Researcher: A lone tryptophan stands out among the β-strand residues of this site on single-stranded DNA-binding protein from Ruminococcus. The binder is a helical minibinder of 78 residues.

The target sequence is MLNKFLVAGRMTADPEIKTVGDNRLCKFTIACERPKRKGEEKTETDFFTCTAWNRNADVVVDWFGKGDIITLVGAVHINQYEKNGEKRNSTEVKVEEIHFSGGKKNNNTNAGSDEEPLF

The starting binder is SEEIEREEMRLFNMLMELWDMLEELDRMVDDRELMNELYDMYYEGIDLFMDDDLAEARRVAEELRRRIEEARRAAEAQ

Modelled complex:
Amino acid sequence: MLNKFLVAGRMTADPEIKTVGDNRLCKFTIACERPKRKGEEKTETDFFTCTAWNRNADVVVDWFGKGDIITLVGAVHINQYEKNGEKRNSTEVKVEEIHFSGGKKNNNTNAGSDEEPLF
Amino acid sequence: SEEIEREEMRLFNMLMELWDMLEELDRMVDDRELMNELYDMYYEGIDLFMDDDLAEARRVAEELRRRIEEARRAAEAQ
Repeated sequence: MLNKFLVAGRMTADPEIKTVGDNRLCKFTIACERPKRKGEEKTETDFFTCTAWNRNADVVVDWFGKGDIITLVGAVHINQYEKNGEKRNSTEVKVEEIHFSGGKKNNNTNAGSDEEPLF
Repeated sequence: SEEIEREEMRLFNMLMELWDMLEELDRMVDDRELMNELYDMYYEGIDLFMDDDLAEARRVAEELRRRIEEARRAAEAQ
């Protein structure tokens, strides 16, 4: 069955990285603000925990940190389960593609290569 | 140590393989409750591995592998 989740969100922290030999595994969370509803003082934020392997892990670690916007495609799993008598949900995204959008932070240099994305 | 590094490499490779096994199983079965549980075990293993709790990560990954293989055999045998 098709499971493709396209999302853009803001990194909540620098990514966690584990390196074993030449292999890398990266974990990070993105925050996605919902549109503010009329009459509400707060916006709601959805959080997605993301896992990236090897080449995708390299891209995340090399190009993204806390506060950066990342656009990605992945497989999403939303689990409902019971633990200690309580119903719980978890939302996990396995990263398949990373897409860059926007320029780098406010900087007078357009220094990215034609092959590298800009923010 | 060298033995710890070798164990980390084996566990890394197991976690990579488990994802592929989970996706294949997901295409074979319609039991959403089972698949949700197995994906939850997978991500528990990932979290333990990221925290360097290798002994517990290995136990979770090995149990997950066993459960995937059992479910696959049951699906194939009808």

Modeller: All structures and outcomes here come from prediction, and none is measured experimentally. Each step is compared with the parent sequence, meaning the best design so far.

Researcher: What does M16I+Y43W do, in the binder's first and second helices?

Modeller: Predicted binding is reduced. The pair brings a branched side chain and a larger ring, but neither this variant nor the start has a reliable placement on the target, so contacts cannot explain it.

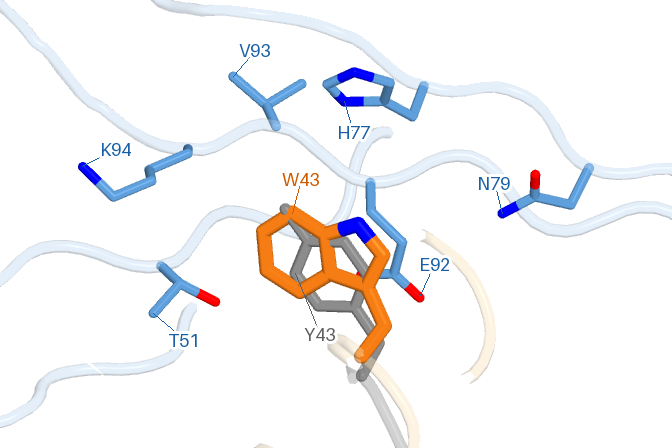
Y43W near target His77, Glu92 and Lys94, with the old side chain gray, the new one orange and target residues blue. Only one of the repeated predictions is pictured each time, with dashes for its possible hydrogen bonds; a bond that most other predictions lack is treated as absent in the text.

Researcher: And Y43F alone?

Modeller: It is expected to hurt. Only the hydroxyl of binder Tyr43 is removed, which suggests that group is useful, though no settled complex shows how.

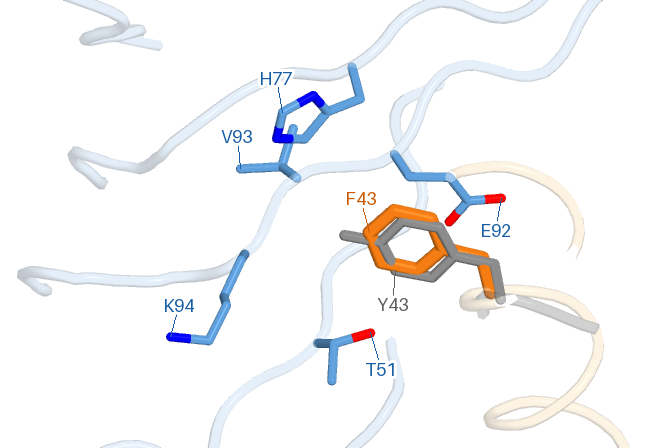
Y43F beside target His77 and Glu92.

Researcher: How about E8F+M16F+Y39Q, across the same two helices?

Modeller: Predicted affinity is lower. The first helix gains aromatic rings and the second loses one. The binder's placement stays uncertain, and no single replacement can be blamed.

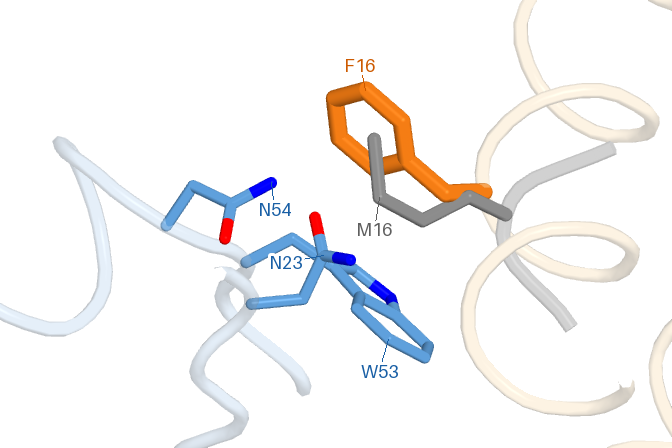
M16F near target Asn23, Trp53 and Asn54.

Researcher: What comes of M9Q+Y39W?

Modeller: Predicted binding is improved, and this becomes the parent sequence. The binder now adopts a credible position, with its first-helix Gln9 against target Val20 and its second-helix Trp39 against target His77. A broad indole plausibly suits the histidine ring, but either replacement could be responsible.

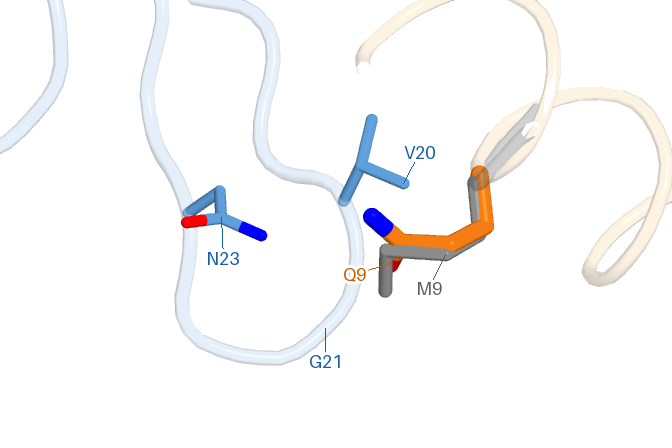
M9Q near target Val20, Gly21 and Asn23.

Researcher: From there, what about M16L in the first helix?

Modeller: It is predicted to weaken binding greatly. Binder Met16 rests on target Trp53, and with leucine the complex becomes uncertain. Methionine's reach and flexibility may matter in this particular parent.

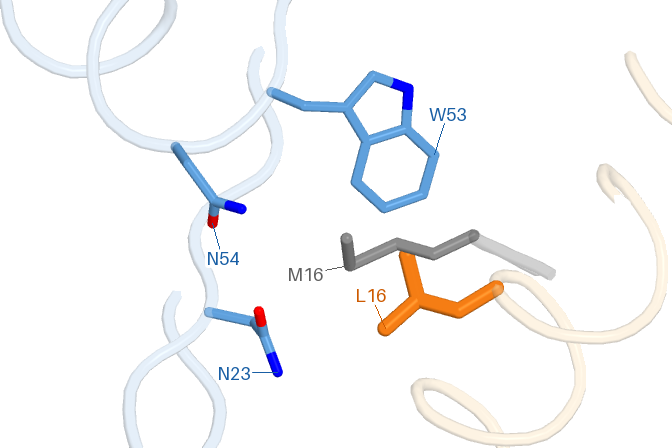
M16L beside target Asn23 and Trp53.

Researcher: And M50F, late in the second helix?

Modeller: Predicted binding is reduced. Binder Met50 lies across target Glu16, Ile17, Lys18, Leu25 and Lys27, where even the charged residues offer hydrocarbon stems. The variant has no dependable docking, so perhaps this parent accommodates a rigid ring poorly.

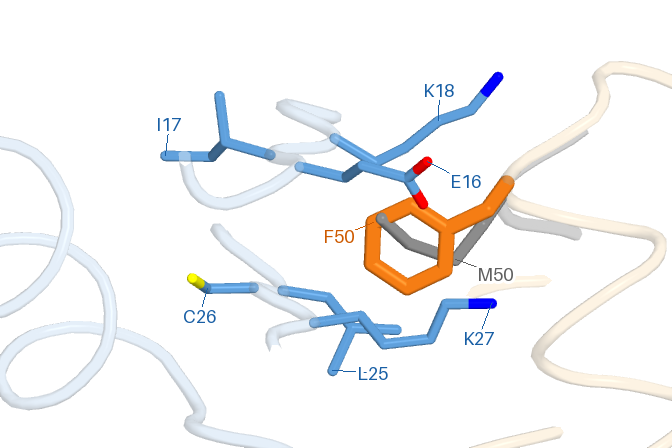
M50F among target Ile17, Lys18, Leu25 and Lys27.

Researcher: What does its neighbour F49W do?

Modeller: That is expected to hurt. Binder Phe49 touches target Lys18, Val20 and Leu25, while the tryptophan variant cannot be placed reliably. Extra bulk may be awkward in this setting.

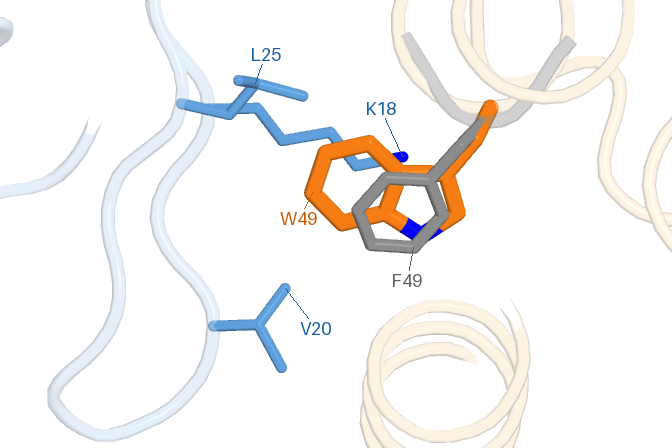
F49W beside target Lys18, Val20 and Leu25.

Researcher: How does A61M fare, in the third helix?

Modeller: Predicted affinity is higher, and the replacement is carried forward. Neither side chain makes lasting contact with the target. Elsewhere, the backbone of binder Phe49 gains a hydrogen bond to target Lys18, while binder Met16 and Ile46 lose contact with target Trp53. Methionine may adjust how the helices sit together, but the contacts offer no direct explanation.

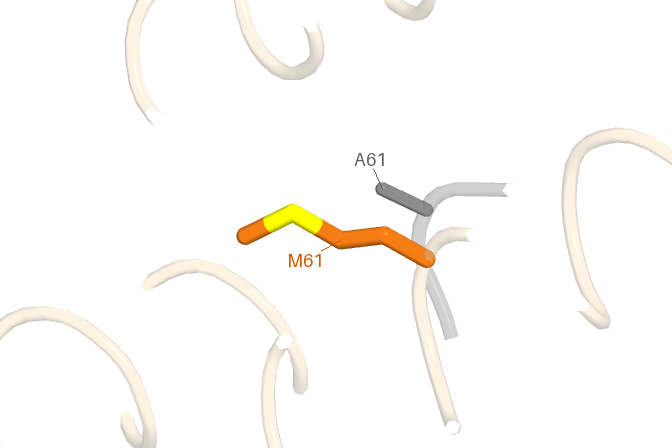
A61M, with no target residue close enough to draw.

Researcher: What about D40Q, midway along the second helix?

Modeller: It is predicted to weaken binding. Binder Asp40 hydrogen-bonds to target Tyr81 and Ser90. Glutamine still touches that tyrosine but keeps only the bond to the serine. Binder Glu33 and Asn36 also leave the tyrosine, and Glu33 loses its bond to the backbone of target Glu82. The short carboxylate seems to hold this stretch in register.

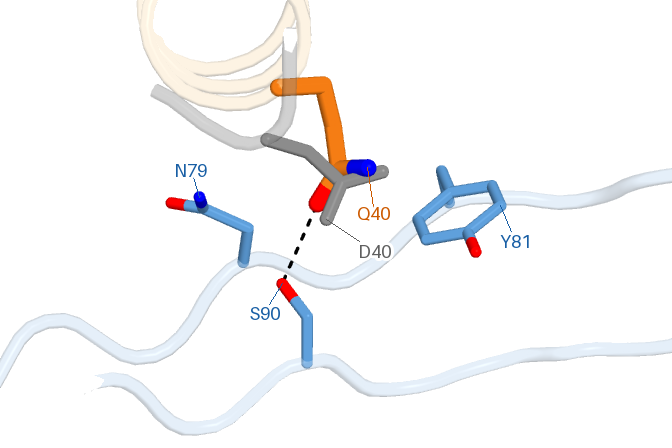
D40Q near target Asn79, Tyr81 and Ser90.

Researcher: And N36T, one turn earlier?

Modeller: Predicted binding is reduced. Binder Asn36 lies along target Asn79, Gln80 and Tyr81, and hydrogen-bonds to the backbone of that glutamine. Threonine loses target Gln80 altogether, and binder Glu33 and Glu37 come off target Tyr81. Its hydroxyl probably cannot reach as far as the amide.

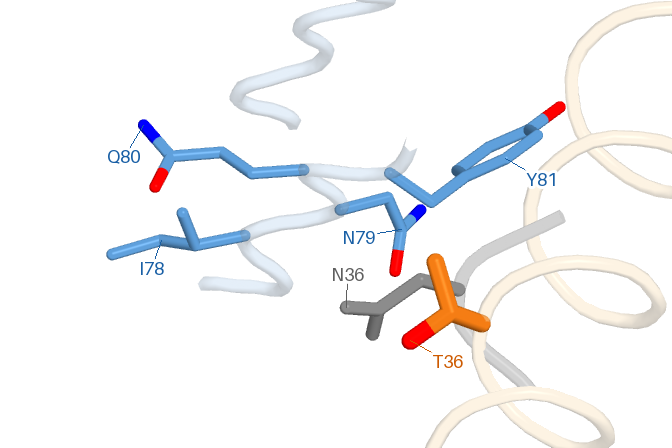
N36T beside target Asn79, Gln80 and Tyr81.

Researcher: What happens with F12V in the first helix?

Modeller: It is expected to help, and it joins the parent sequence. Binder Phe12 meets target Val20, Asn23, Arg24, Leu25 and Trp53, of which valine keeps Val20 and Asn23. Binder Met16 now reaches target Asn23 too. A smaller side chain may let the helix settle better, despite touching less itself.

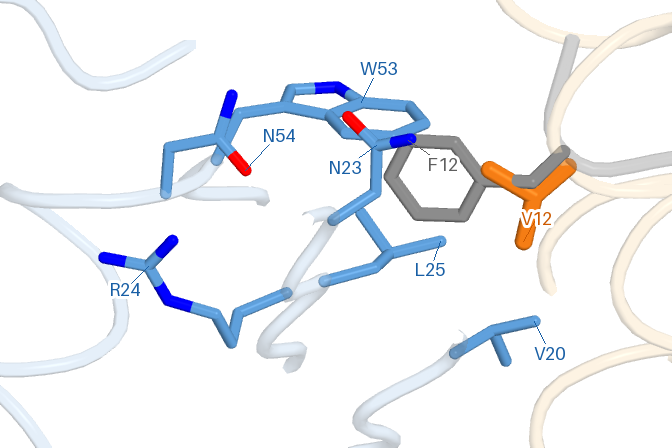
F12V near target Val20, Asn23, Leu25 and Trp53.

Researcher: How does F49W fare on this parent?

Modeller: Predicted affinity is much lower. Tryptophan keeps the backbone bond to target Lys18 and the packing against target Lys18 and Leu25, and adds target Val20. However, binder Val12 loses that valine, and binder Met50 loses target Glu16. The larger ring may displace these neighbours, though that hardly accounts for so large a drop.

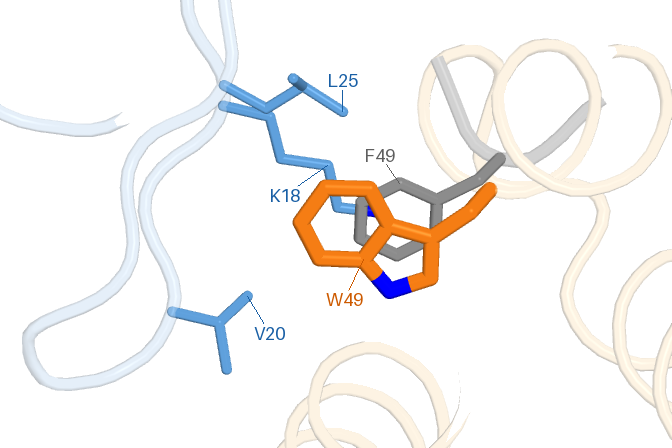
F49W with target Lys18, Val20 and Leu25.

Researcher: And Y42M+F49G, both in the second helix?

Modeller: Predicted binding is sharply reduced, and the binder has no clear seat. Binder Tyr42 only grazes target Trp53, whereas binder Phe49 covers target Lys18 and Leu25. Glycine removes that cover and tends to destabilize helices, making it the likelier cause, although this step does not isolate it.

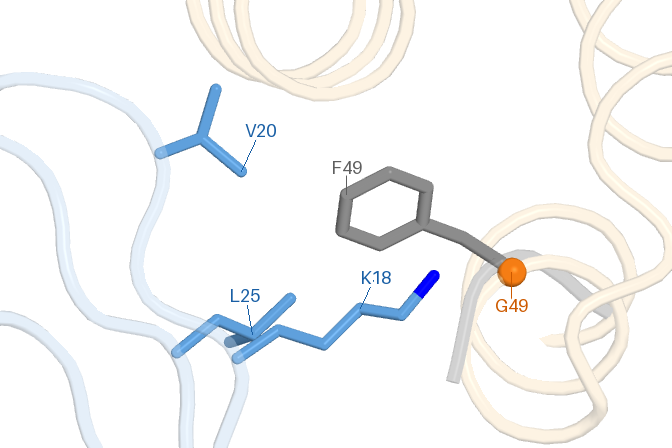
F49G laid onto the earlier design's pose, near target Lys18, Val20 and Leu25.

Researcher: What about E5R+Y43R?

Modeller: The pair is expected to hurt badly. Binder position 5, in the first helix, has no consistent target contact either way. Binder Tyr43 hydrogen-bonds to target His77 and leans on both it and target Glu92. Arginine touches target Ser90 and Glu92 but gives up the histidine, a plausible cost that cannot be separated from any effect of E5R.

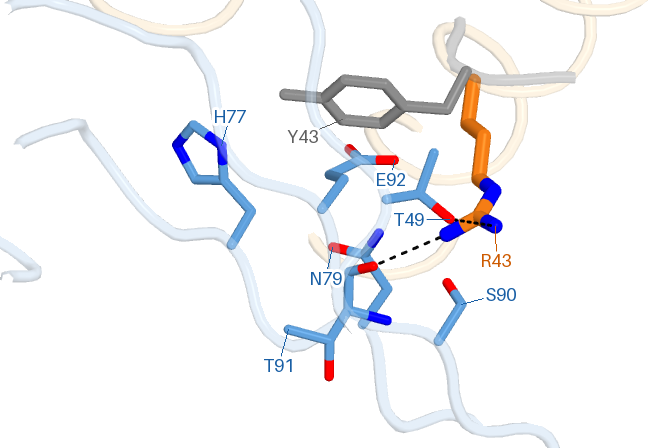
Y43R near target His77, Ser90 and Glu92.

Researcher: What does M50E do?

Modeller: It is predicted to weaken binding greatly. Binder Met50 spans the patch around target Ile17 and Leu25, and with glutamate no trustworthy complex remains. Despite the nearby target lysines, this spot appears to need nonpolar cover, and burying a carboxylate is costly.

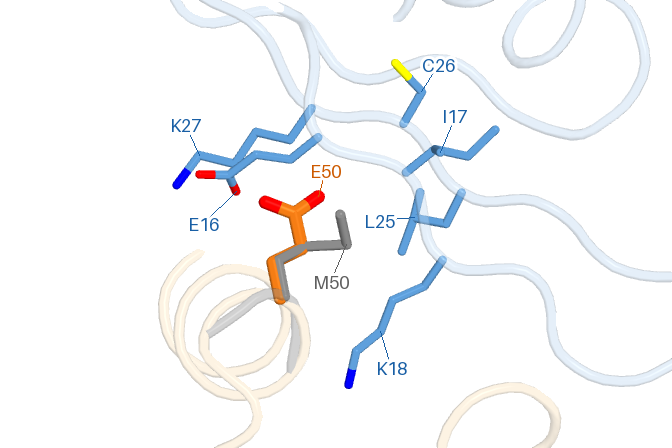
M50E laid onto the earlier design's pose, near target Glu16, Lys18, Leu25 and Lys27.

Researcher: And M16L+F49W+M50F together?

Modeller: Predicted binding is improved, and all three are kept. Binder Leu16 holds target Trp53 but lets go of target Asn23. Binder Trp49 retains the old contacts and adds target Val20, while binder Phe50 covers methionine's patch plus target Cys26. Binder Ile46 gains target Leu25.

Charges shift as well. Binder Glu33 and Asp51 are no longer close to target Glu82 and Glu16, respectively, although binder Asp47 nears target Glu92 and binder Glu8 loses its salt bridge to target Lys18.

Each replacement alone lowers predicted affinity, F49W on this very parent and the others on an earlier one. The adjacent rings may fit best as a pair, or A61M and F12V may change what is tolerated.

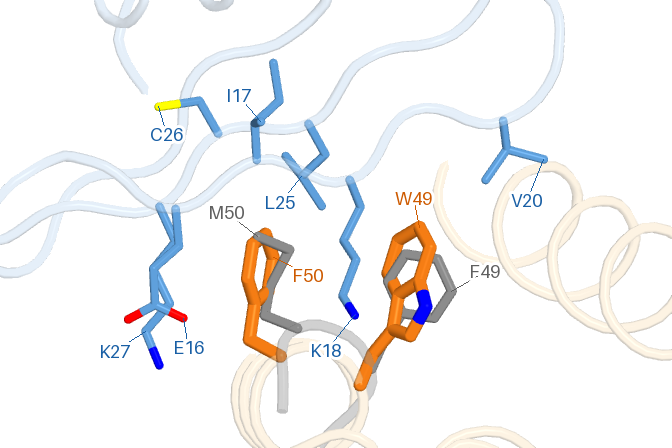
M50F and F49W beside target Lys18, Val20, Leu25, Cys26 and Lys27.

Researcher: How about L15I in the first helix?

Modeller: Predicted affinity is far lower. Both isomers touch target Trp53. Binder Ile46 loses target Leu25, yet binder Glu8 regains its salt bridge, so the contacts explain little. Isoleucine's branch next to the backbone may suit this helix poorly.

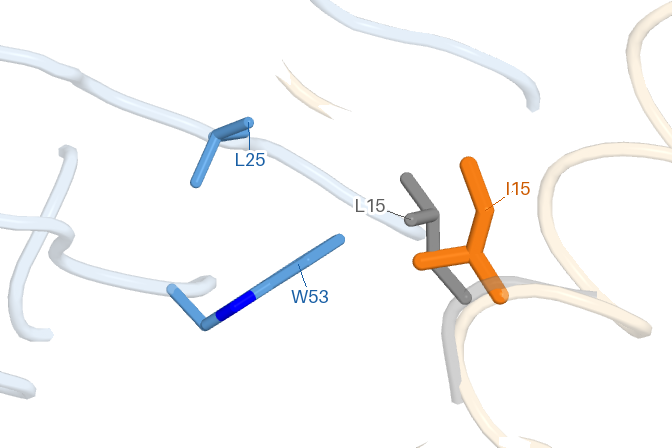
L15I near target Leu25 and Trp53.

Researcher: And E37N in the second helix?

Modeller: Predicted binding is reduced. Binder Glu37 lies against target Tyr81 and forms a salt bridge with target Lys83. The shorter, neutral asparagine loses the bridge and only brushes the ring, which binder Glu33 and Asn36 also leave. Both length and charge probably matter.

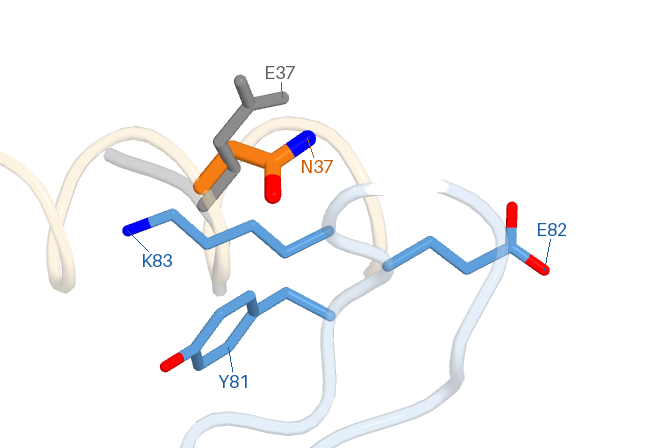
E37N near target Tyr81, Glu82 and Lys83.

Researcher: Which design is best overall?

Modeller: The one carrying M9Q+F12V+M16L+Y39W+F49W+M50F+A61M. Its predicted binding is greatly improved over the start, and its interface is modelled with confidence.

Its sequence is SEEIEREEQRLVNMLLELWDMLEELDRMVDDRELMNELWDMYYEGIDLWFDDDLAEARRVMEELRRRIEEARRAAEAQ

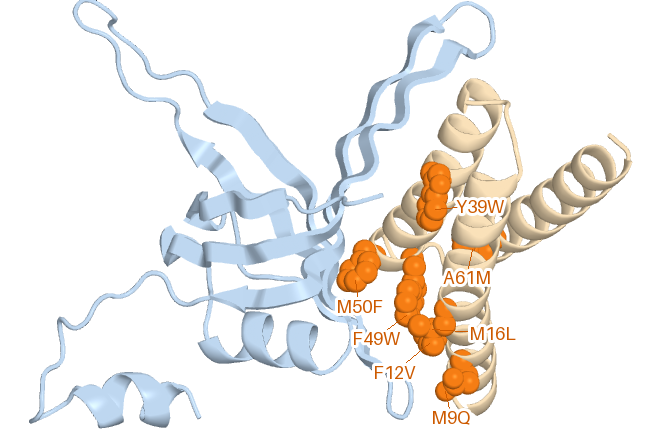
The final complex, with the target pale blue, the binder pale orange and side chains that differ from the start as orange spheres.

Researcher: What does this target want from a binder?

Modeller: The predictions favor a second helix that lays both nonpolar and polar groups across the target's strands. At one end, binder Trp49 and Phe50 cover the surface around target Lys18 and Leu25, though these rings are favored only as a set with binder Leu16. In the middle, binder Trp39 and Tyr43 meet target His77, with the tyrosine supplying a hydrogen bond. At the other end, binder Glu33, Asn36, Glu37 and Asp40 surround target Tyr81, with the lengths and polar groups needed for hydrogen bonds and a salt bridge to target Lys83.

On the binder's first helix, they favor a small Val12 by target Val20, and Leu15 and Leu16 against target Trp53. Away from the interface, binder Met61 is preferred to alanine.

They disfavor glutamate at binder position 50, isoleucine at 15, and even modest swaps in the polar cluster. Stripping the ring from binder position 49 or replacing Tyr43 also looks costly. Larger rings need judging together with their neighbours, since a replacement expected to hurt alone can belong to a combination expected to help.